Our starting design is a nanobody that sits against a helicase associated domain-containing protein from Gordonia, possibly just one domain of it.

Here is the target: MSSYEKRFEAGIAHLHRYVAVHGSSSPPHGSMINGFRVGSWVGSRRTEYRGGRLSAERIRRIETEFPDWRWTIRTRT

And here is the nanobody: QVQLVESVGGLVQPGDSLRLSCAASGPNFSRYAMAWFRQVPGKEREFVSHIYISGFTLYADSVEGRFTISRDSAKRTVYLQMNTLAPEDTAAYYCAAKEWGRRLTVAEDSYDSWGQGTLVTVSS

Backbone model:
């Protein structure tokens, strides 16, 4: 497995752990789980998606594994 | 809603292995995530393991590396392989299920269906 694939899989695994505890796949930006910056990871996937740099395979993987996943964040108020 | 029946547990020695199974019946098995919990008398049910419909697995820290959850969709069955058993693993083990997309934590109250439990005793 390549290093970029390892990073993607690490993020998926940690987001599962975050969701198991907190009930949401939309952690605040600064959020961590087990020392992993899961909030930053989610933000990066959303940025890649908006820029057209996230593969169809990874989009499908994320949407299949996280039923509450959102590509855009609703603003407060 | 699925109905769940666990296999018979057992009495084993420290270091032994044991495999539990949980047969599911009812509609829409493929839409369910499955889990194992355990309970020592006088304590709350403790999360042991969860398997998502995608096949991704989670484990409590106390069992990771020793226990493996798996599922066989054709047999509508979830398994818990328990290796390197220790006296602290003695408990009633419960199979649980919930529909995908519902209550996303692994807290006890997030699961819709439960088996009756099966006792596993590891002698001290």
């Amino acid at each position: 497995m390549s290093s970029y694939e390892k990073r993607f899989e690490a993020g998926i695994a940690h987001l599962h752990r975050y969701v198991a505890v907190h009930g949401s796949s939309s952690p605040p930006h600064g959020s961590m789980i087990n020392g992993f910056r899961v909030g930053s990871w989610v933000g990066s996937r959303r940025t890649e998606y908006r820029g057209g740099r996230l593969s169809a395979e990874r989009i499908r993987r994320i949407e299949t594994e996280f039923p509450d996943w959102r590509w855009t964040i609703r603003t407060r108020t | 809603q699925v109905q769940l029946v666990e296999s018979v547990g057992g009495l084993v020695q420290p270091g032994d292995s044991l495999r539990l199974s949980c047969a599911a019946s009812g509609p829409n098995f493929s839409r369910y995530a499955m889990a194992w919990f355990r309970q020592v008398p006088g304590k709350e049910r403790e999360f042991v393991s969860h398997i998502y419909i995608s096949g991704f697995t989670l484990y409590a820290d106390s069992v990771e590396g020793r226990f493996t959850i798996s599922r066989d969709s054709a047999k509508r069955t979830v398994y818990l392989q328990m290796n390197t058993l220790a006296p602290e693993d003695t408990a009633a083990y419960y199979c649980a299920a919930k529909e995908w997309g519902r209550r996303l934590t692994v807290a006890e109250d997030s699961y819709d269906s439960w088996g009756q439990g099966t006792l596993v005793t590891v002698s001290s």

We number straight along each chain, without an antibody scheme. Every structure and outcome here is a model's prediction, and none is a laboratory measurement.

In the binder's CDR2 loop, Tyr52 and Phe56 rest against His16 on a target helix, Phe56 also reaches Ala13, and Ser54 meets Glu65. In CDR3, Trp100 lies against the target's Pro67 and hydrogen-bonds to the backbone of Thr64, Leu104 nestles among Val19, Gly23, Pro67 and Asp68, and Val106 holds on to Ala20. The binder's framework adds a salt bridge from its Glu64 to the target's Arg17.

This is our first parent sequence. Mutations are always in the binder, and the residues they touch belong to the target.

## Mutant 1: positions 56, 100 and 104

We begin with leucine in place of Phe56, tyrosine in place of Trp100 and threonine in place of Leu104. The originals cover His16, Pro67 and the patch around Val19, respectively.

The modelled interaction gets far weaker, so we keep the parent sequence. No reliable pose emerges. All three side chains shrink, which plausibly leaves too little nonpolar surface buried.

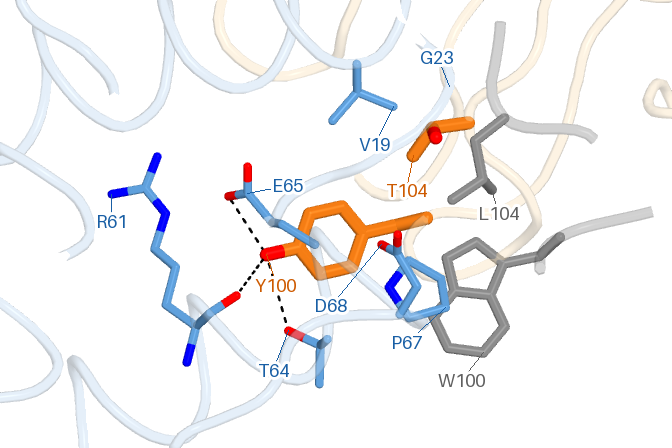
Threonine for Leu104 and tyrosine for Trp100 near Val19, Thr64 and Pro67, with old side chains gray, new ones orange and target residues blue. In every panel, a dashed line is a polar contact in that particular model; the text counts only contacts that most of the models share.

## Mutant 2: positions 52, 58 and 101

Next comes tryptophan in place of both Tyr52 and Gly101, with phenylalanine in place of Leu58. Tyr52 leans on His16, Leu58 grazes His16, Arg17 and Ala20, and Gly101 brushes Pro67.

This is a large predicted loss, and we discard it. The model cannot place the binder with confidence. Every mutation adds bulk, so crowding is a reasonable guess.

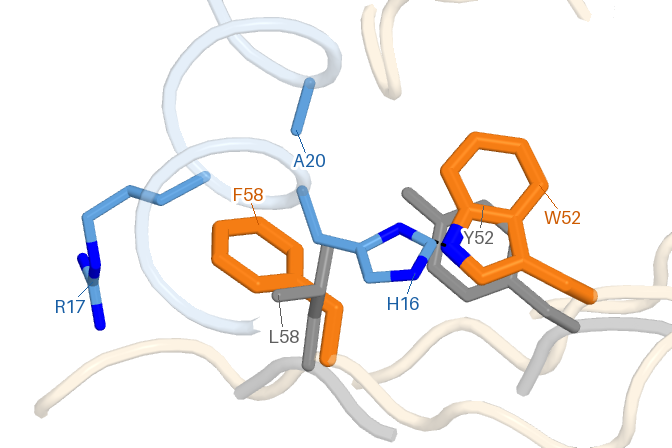
Tryptophan for Tyr52 and phenylalanine for Leu58, beside His16, Arg17 and Ala20.

## Mutant 3: positions 56 and 104

Now we try leucine in place of Phe56, which covers Ala13 and His16, and phenylalanine in place of Leu104, between Val19 and Pro67.

The mutant scores far below the parent sequence and is dropped. Its pose is uncertain. The pair is as hydrophobic as before, which suggests that shape matters at one or both sites.

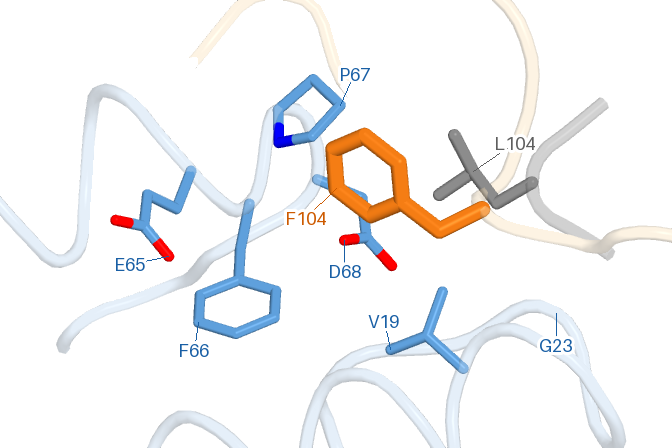
Phenylalanine for Leu104, overlaid on the parent's pose near Val19, Gly23 and Pro67.

## Mutant 4: positions 54, 56 and 104

Here we have glutamine in place of Ser54, methionine in place of Phe56 and phenylalanine in place of Leu104. The outgoing residues touch Glu65, His16 and the Val19 patch, respectively.

The predicted effect is strongly negative, and the parent sequence stays. No dependable pose forms. A rigid ring may fit poorly at 104, though either CDR2 mutation could contribute.

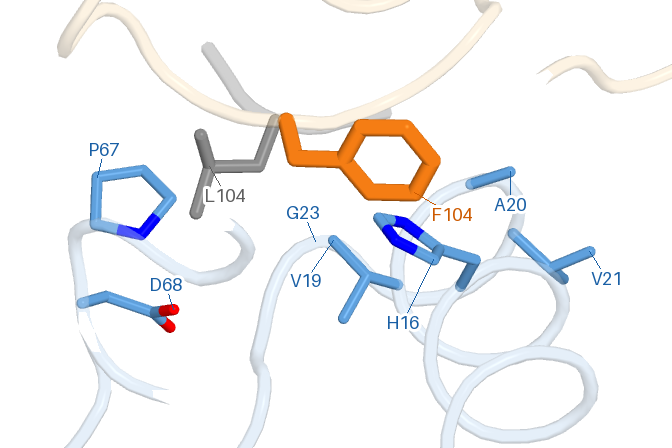
Phenylalanine for Leu104, superimposed on the parent's pose beside Val19, Ala20 and Asp68.

## Mutant 5: positions 52 and 106

Consider histidine in place of Tyr52, a neighbour of His16, and glutamate in place of Val106, which packs against Ala20 and shares a backbone hydrogen bond with it.

We get a much weaker modelled interaction and set the mutant aside. The binder has no settled position. Glutamate keeps the backbone groups, but burying its charge against alanine is probably costly, and histidine offers a smaller, more polar ring.

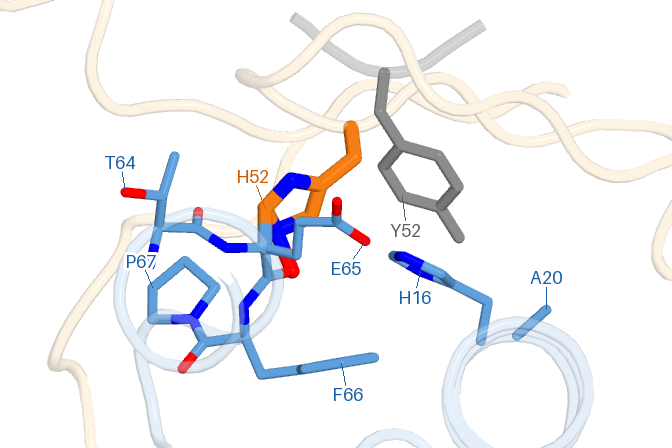
Histidine for Tyr52, with His16, Ala20 and Glu65.

## Mutant 6: positions 56 and 104

This mutant has serine in place of Phe56, the ring over Ala13 and His16, and phenylalanine in place of Leu104, next to Val19.

A large predicted loss follows, leaving the parent sequence unchanged. The pose is again unresolved. Phenylalanine at 104 is a recurring suspect, but so far it has always come with the loss of Phe56.

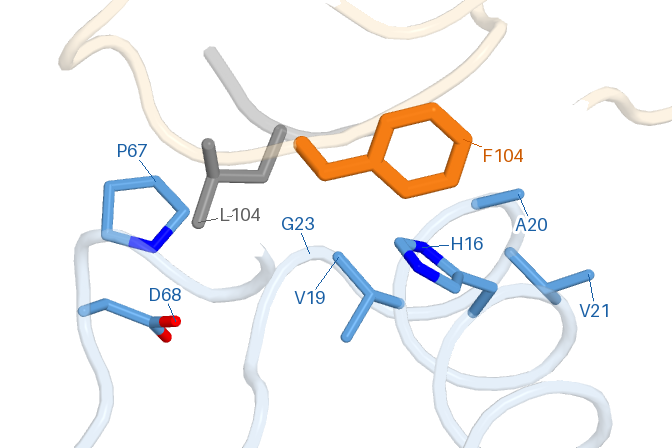
Phenylalanine for Leu104, laid over the parent's pose near Val19, Gly23 and Asp68.

## Mutant 7: positions 56 and 59

Now take threonine in place of Phe56, which lies on Ala13 and His16, and histidine in place of Tyr59, which has no lasting target contact.

The modelled interaction gets stronger, and this becomes the parent sequence. Thr56 gives up Ala13, keeps His16 and hydrogen-bonds to Glu65. Ser54 now bonds to Glu65 too, and His59 lightly touches Arg17. Hydroxyls suit a carboxylate, which may explain the gain, although we cannot separate the two mutations. Evidently, position 56 can do without a ring.

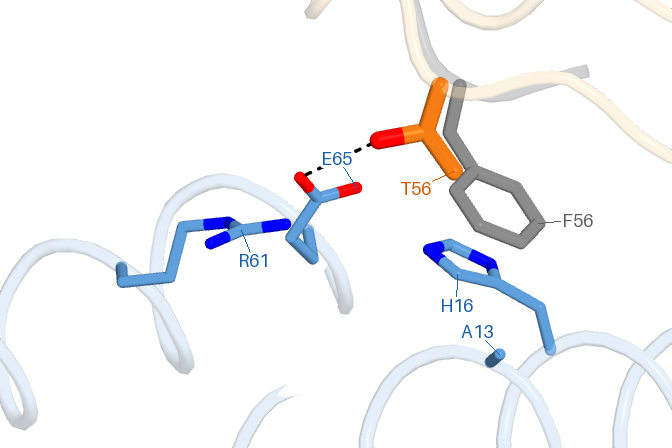
Threonine for Phe56, among Ala13, His16 and Glu65.

## Mutant 8: positions 101, 104 and 105

In CDR3, we put asparagine in place of Gly101 and isoleucine in place of both Leu104 and Thr105. Gly101 skims Pro67, Leu104 fills the Val19 patch, and Thr105 lightly borders the stretch from Val19 to Gly23.

This scores well below the parent sequence, by a large margin, and goes no further. There is no trustworthy pose. Isoleucine branches closer to the backbone than leucine, and losing glycine restricts the backbone, so the loop may change shape.

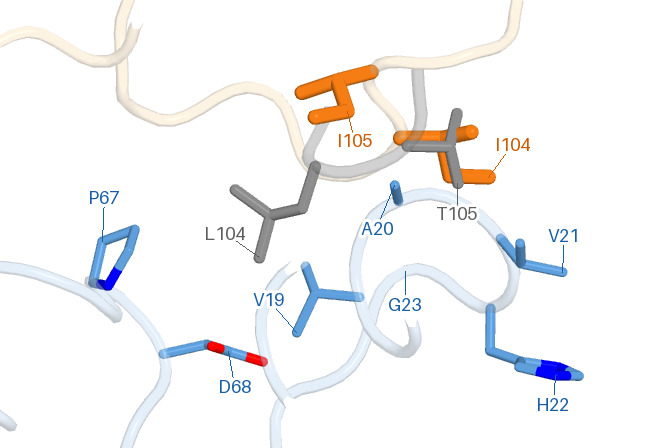
Isoleucine for Leu104 and Thr105, overlaid on the parent's pose along Val19 to Gly23.

## Mutant 9: positions 28, 56 and 102

Here are aspartate in place of Asn28, phenylalanine in place of Thr56 and lysine in place of Arg102. Only Thr56 has steady contacts, with His16 and Glu65.

The predicted effect is negative, so we retain the parent sequence. Phe56 regains Ala13 but cannot hydrogen-bond to Glu65, while Asp28 and Lys102 stay off the target. The lost bond might matter, but so might indirect effects of the other mutations.

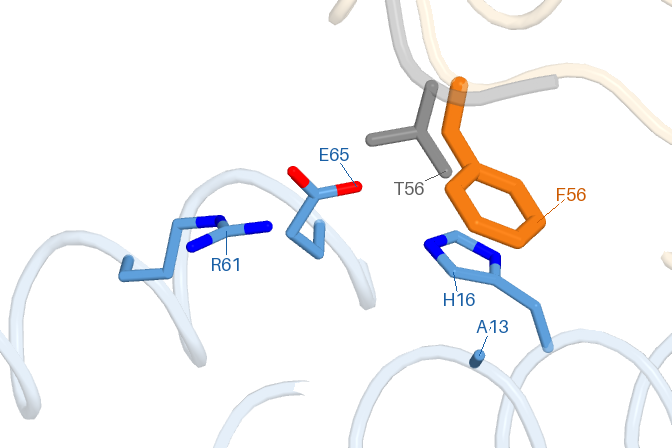
Phenylalanine for Thr56, near Ala13, His16 and Glu65.

## Mutant 10: positions 33, 52 and 56

Next we have aspartate in place of Ala33, phenylalanine in place of Tyr52 and phenylalanine in place of Thr56. Ala33 makes no steady contact, Tyr52 and Thr56 both meet His16, and Thr56 also bonds to Glu65.

The result is a predicted gain, and we adopt this as the parent sequence. Both phenylalanines rest on His16, Phe56 reaches Ala13, and Leu58 now packs against His16 too. Asp33 has no steady partner. A snugger nonpolar cluster may be responsible. Since Phe56 also appears in the previous mutant, its companions seem to decide the outcome.

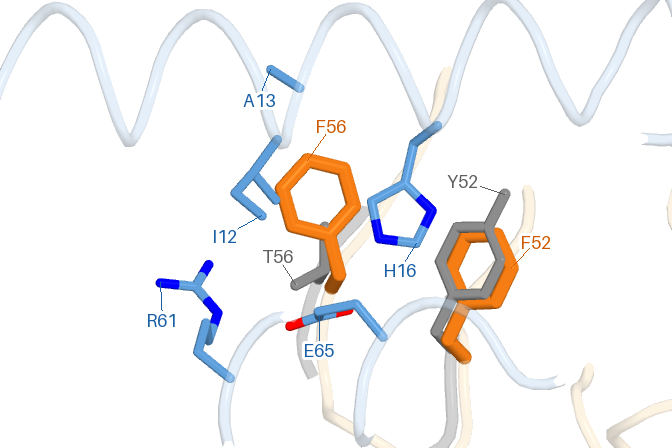
Phenylalanine for Thr56 and Tyr52, around Ala13, His16 and Glu65.

## Mutant 11: positions 59, 98 and 100

We try tyrosine in place of His59, arginine in place of Lys98 and tyrosine in place of Trp100. In this parent, His59 has a backbone hydrogen bond to Arg17, Lys98 has no steady contact, and Trp100 lies on Pro67.

The mutant scores below the parent sequence, which we keep. Tyr100 holds Pro67 and bonds to the Thr64 backbone, but Tyr59 loses Arg17, and Leu104 trades Val19 for Pro67. The new bond apparently fails to make up for the lost contacts.

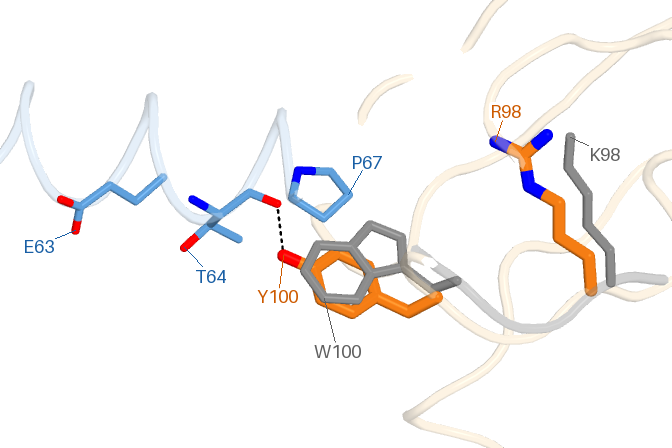
Tyrosine for Trp100 and arginine for Lys98, with Glu63, Thr64 and Pro67.

## Mutant 12: positions 100, 104 and 105

This one carries phenylalanine in place of Trp100, isoleucine in place of Leu104 and tyrosine in place of Thr105. Trp100 covers Pro67, Leu104 touches Val19, Gly23 and Asp68, and Thr105 skirts the helix end.

The modelled interaction becomes far weaker, and we pass on it. The model finds no convincing pose. Reshaping three contacts together may spoil the fit of CDR3.

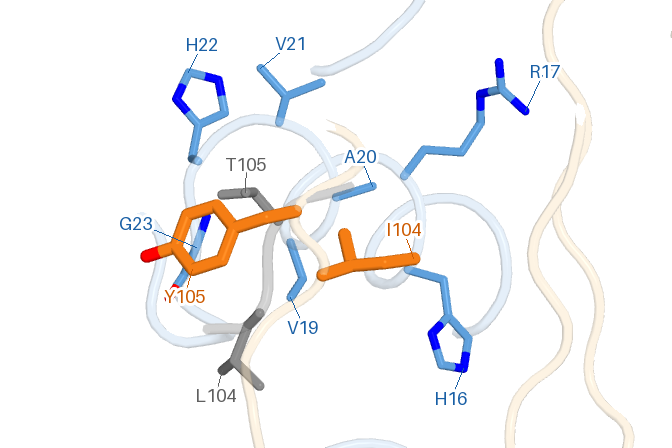
Isoleucine for Leu104 and tyrosine for Thr105, superimposed on the parent's pose along Val19 to Gly23.

## Mutant 13: positions 52, 104 and 105

Take glutamine in place of Phe52, phenylalanine in place of Leu104 and isoleucine in place of Thr105. Phe52 sits on His16, Leu104 on Val19, and Thr105 loosely alongside.

The predicted loss is large, so nothing carries forward. The pose is undetermined. Phenylalanine at 104 now fares badly with Phe56 intact, though removing the ring at 52 could also be responsible.

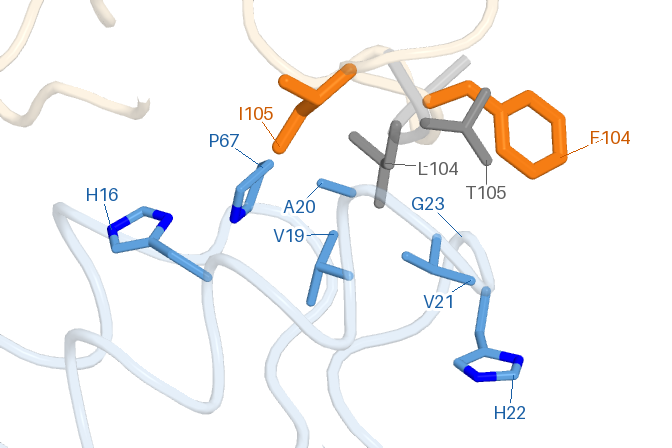
Phenylalanine for Leu104 and isoleucine for Thr105, laid over the parent's pose near Val19, His22 and Pro67.

## Mutant 14: positions 52, 58 and 105

Now come alanine in place of Phe52, aspartate in place of Leu58 and valine in place of Thr105. The first two flank His16, while Thr105 grazes Val19 through Gly23.

Here the predicted effect is sharply negative, and the parent sequence stands. No clear pose survives. Valine is about threonine's size, so stripping the nonpolar cover from His16 seems the likelier cause.

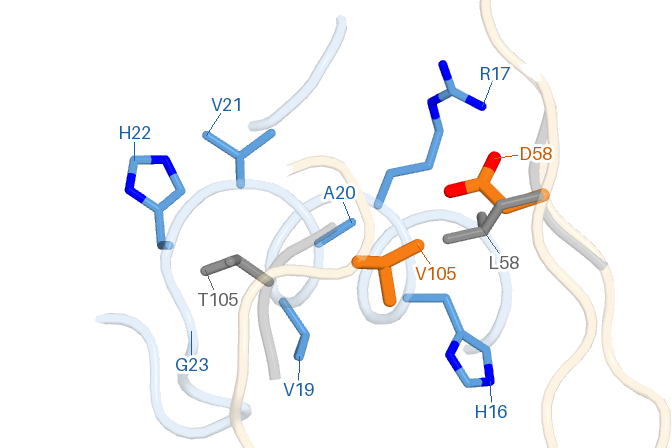
Valine for Thr105 and aspartate for Leu58, overlaid on the parent's pose beside His16, Arg17 and Ala20.

## Mutant 15: positions 54, 58 and 105

We put glutamine in place of Ser54, histidine in place of Leu58 and phenylalanine in place of Thr105. Ser54 bonds to Glu65, Leu58 meets His16, and Thr105 edges the helix end.

Scoring far below the parent sequence, this mutant is dropped. Its placement is unreliable. Glutamine may be too long to reproduce serine's bond, and either new ring may crowd the helix.

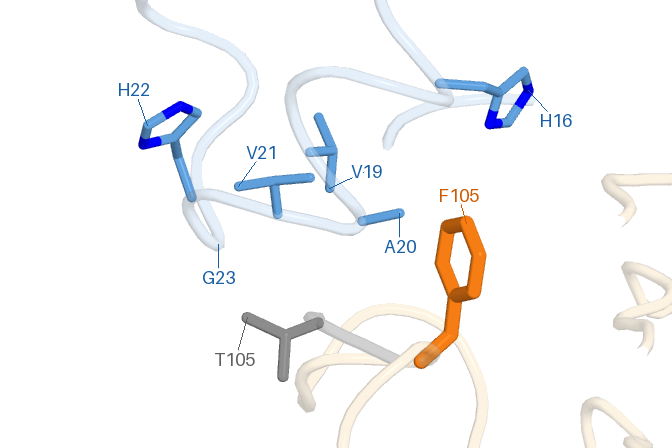
Phenylalanine for Thr105, superimposed on the parent's pose by Val19, Val21 and His22.

## Mutant 16: positions 101, 104 and 106

Consider leucine in place of Gly101, glutamine in place of Leu104 and serine in place of Val106. The originals brush Pro67, pack against Val19 and hold Ala20, respectively.

The modelled interaction weakens greatly, and we stay with the parent sequence. The binder finds no firm pose. Two nonpolar contacts turn polar, which probably suits valine and alanine neighbours poorly.

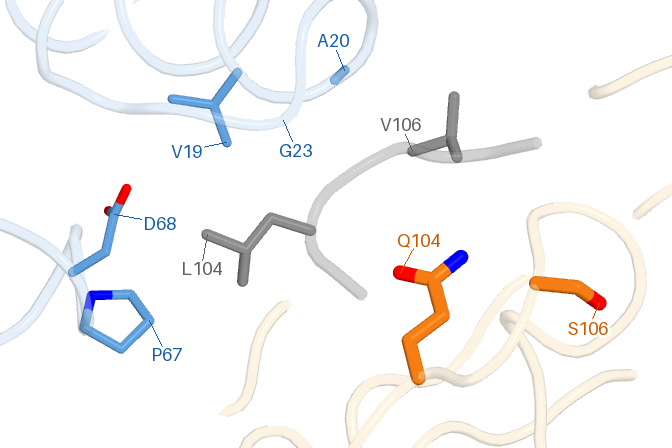
Glutamine for Leu104 and serine for Val106, laid over the parent's pose near Val19, Ala20 and Gly23.

## Mutant 17: positions 56 and 105

Here we have glycine in place of Phe56, which covers Ala13 and His16, and asparagine in place of Thr105, lightly touching Val19 through Gly23.

We see a large predicted loss and keep the parent sequence. The model cannot settle on a pose. Glycine offers neither phenylalanine's surface nor threonine's hydroxyl, and asparagine may disturb CDR3.

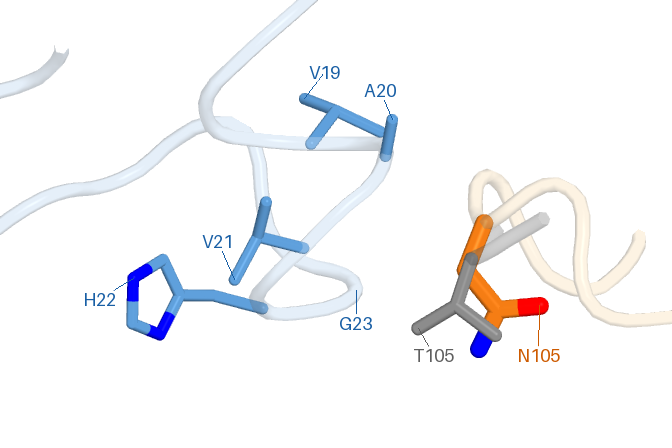
Asparagine for Thr105, alongside Val19 to Gly23.

## What this target wants

The best design overall is mutant 10: QVQLVESVGGLVQPGDSLRLSCAASGPNFSRYDMAWFRQVPGKEREFVSHIFISGFTLHADSVEGRFTISRDSAKRTVYLQMNTLAPEDTAAYYCAAKEWGRRLTVAEDSYDSWGQGTLVTVSS

It differs from the start by Asp33, Phe52 and His59. Its predicted interaction is far stronger, although the modelled interface is only moderately confident.

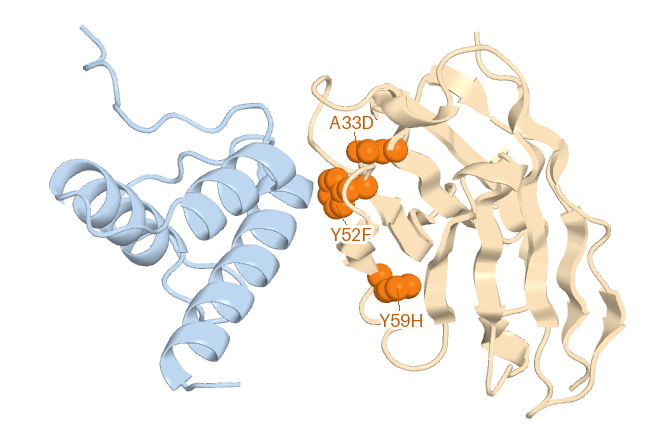
The whole final complex, with the target pale blue, the binder pale orange and side chains that differ from the start as orange spheres.

Because mutations always come in groups, our lessons about single positions are inferences. The predictions favor a nonpolar cluster around the target's His16, with phenylalanine at binder positions 52 and 56 and leucine at 58. Threonine is an alternative at 56, reaching the target's Glu65, which also pairs with the binder's small Ser54. The target's Arg17 takes a backbone hydrogen bond from His59 and a salt bridge, now from the binder's Asp61.

In CDR3, the predictions favor the original residues: Trp100 on the target's Pro67, Leu104 against Val19, Gly23 and Asp68, and Val106 on Ala20, with Gly101 and Thr105 beside them. Every mutant that alters 101, 104, 105 or 106 loses its reliable pose, so even light contacts deserve caution. The predictions argue against adding bulk or polarity at 104 and 106, lengthening Ser54, and putting small or polar residues at 52 or 58.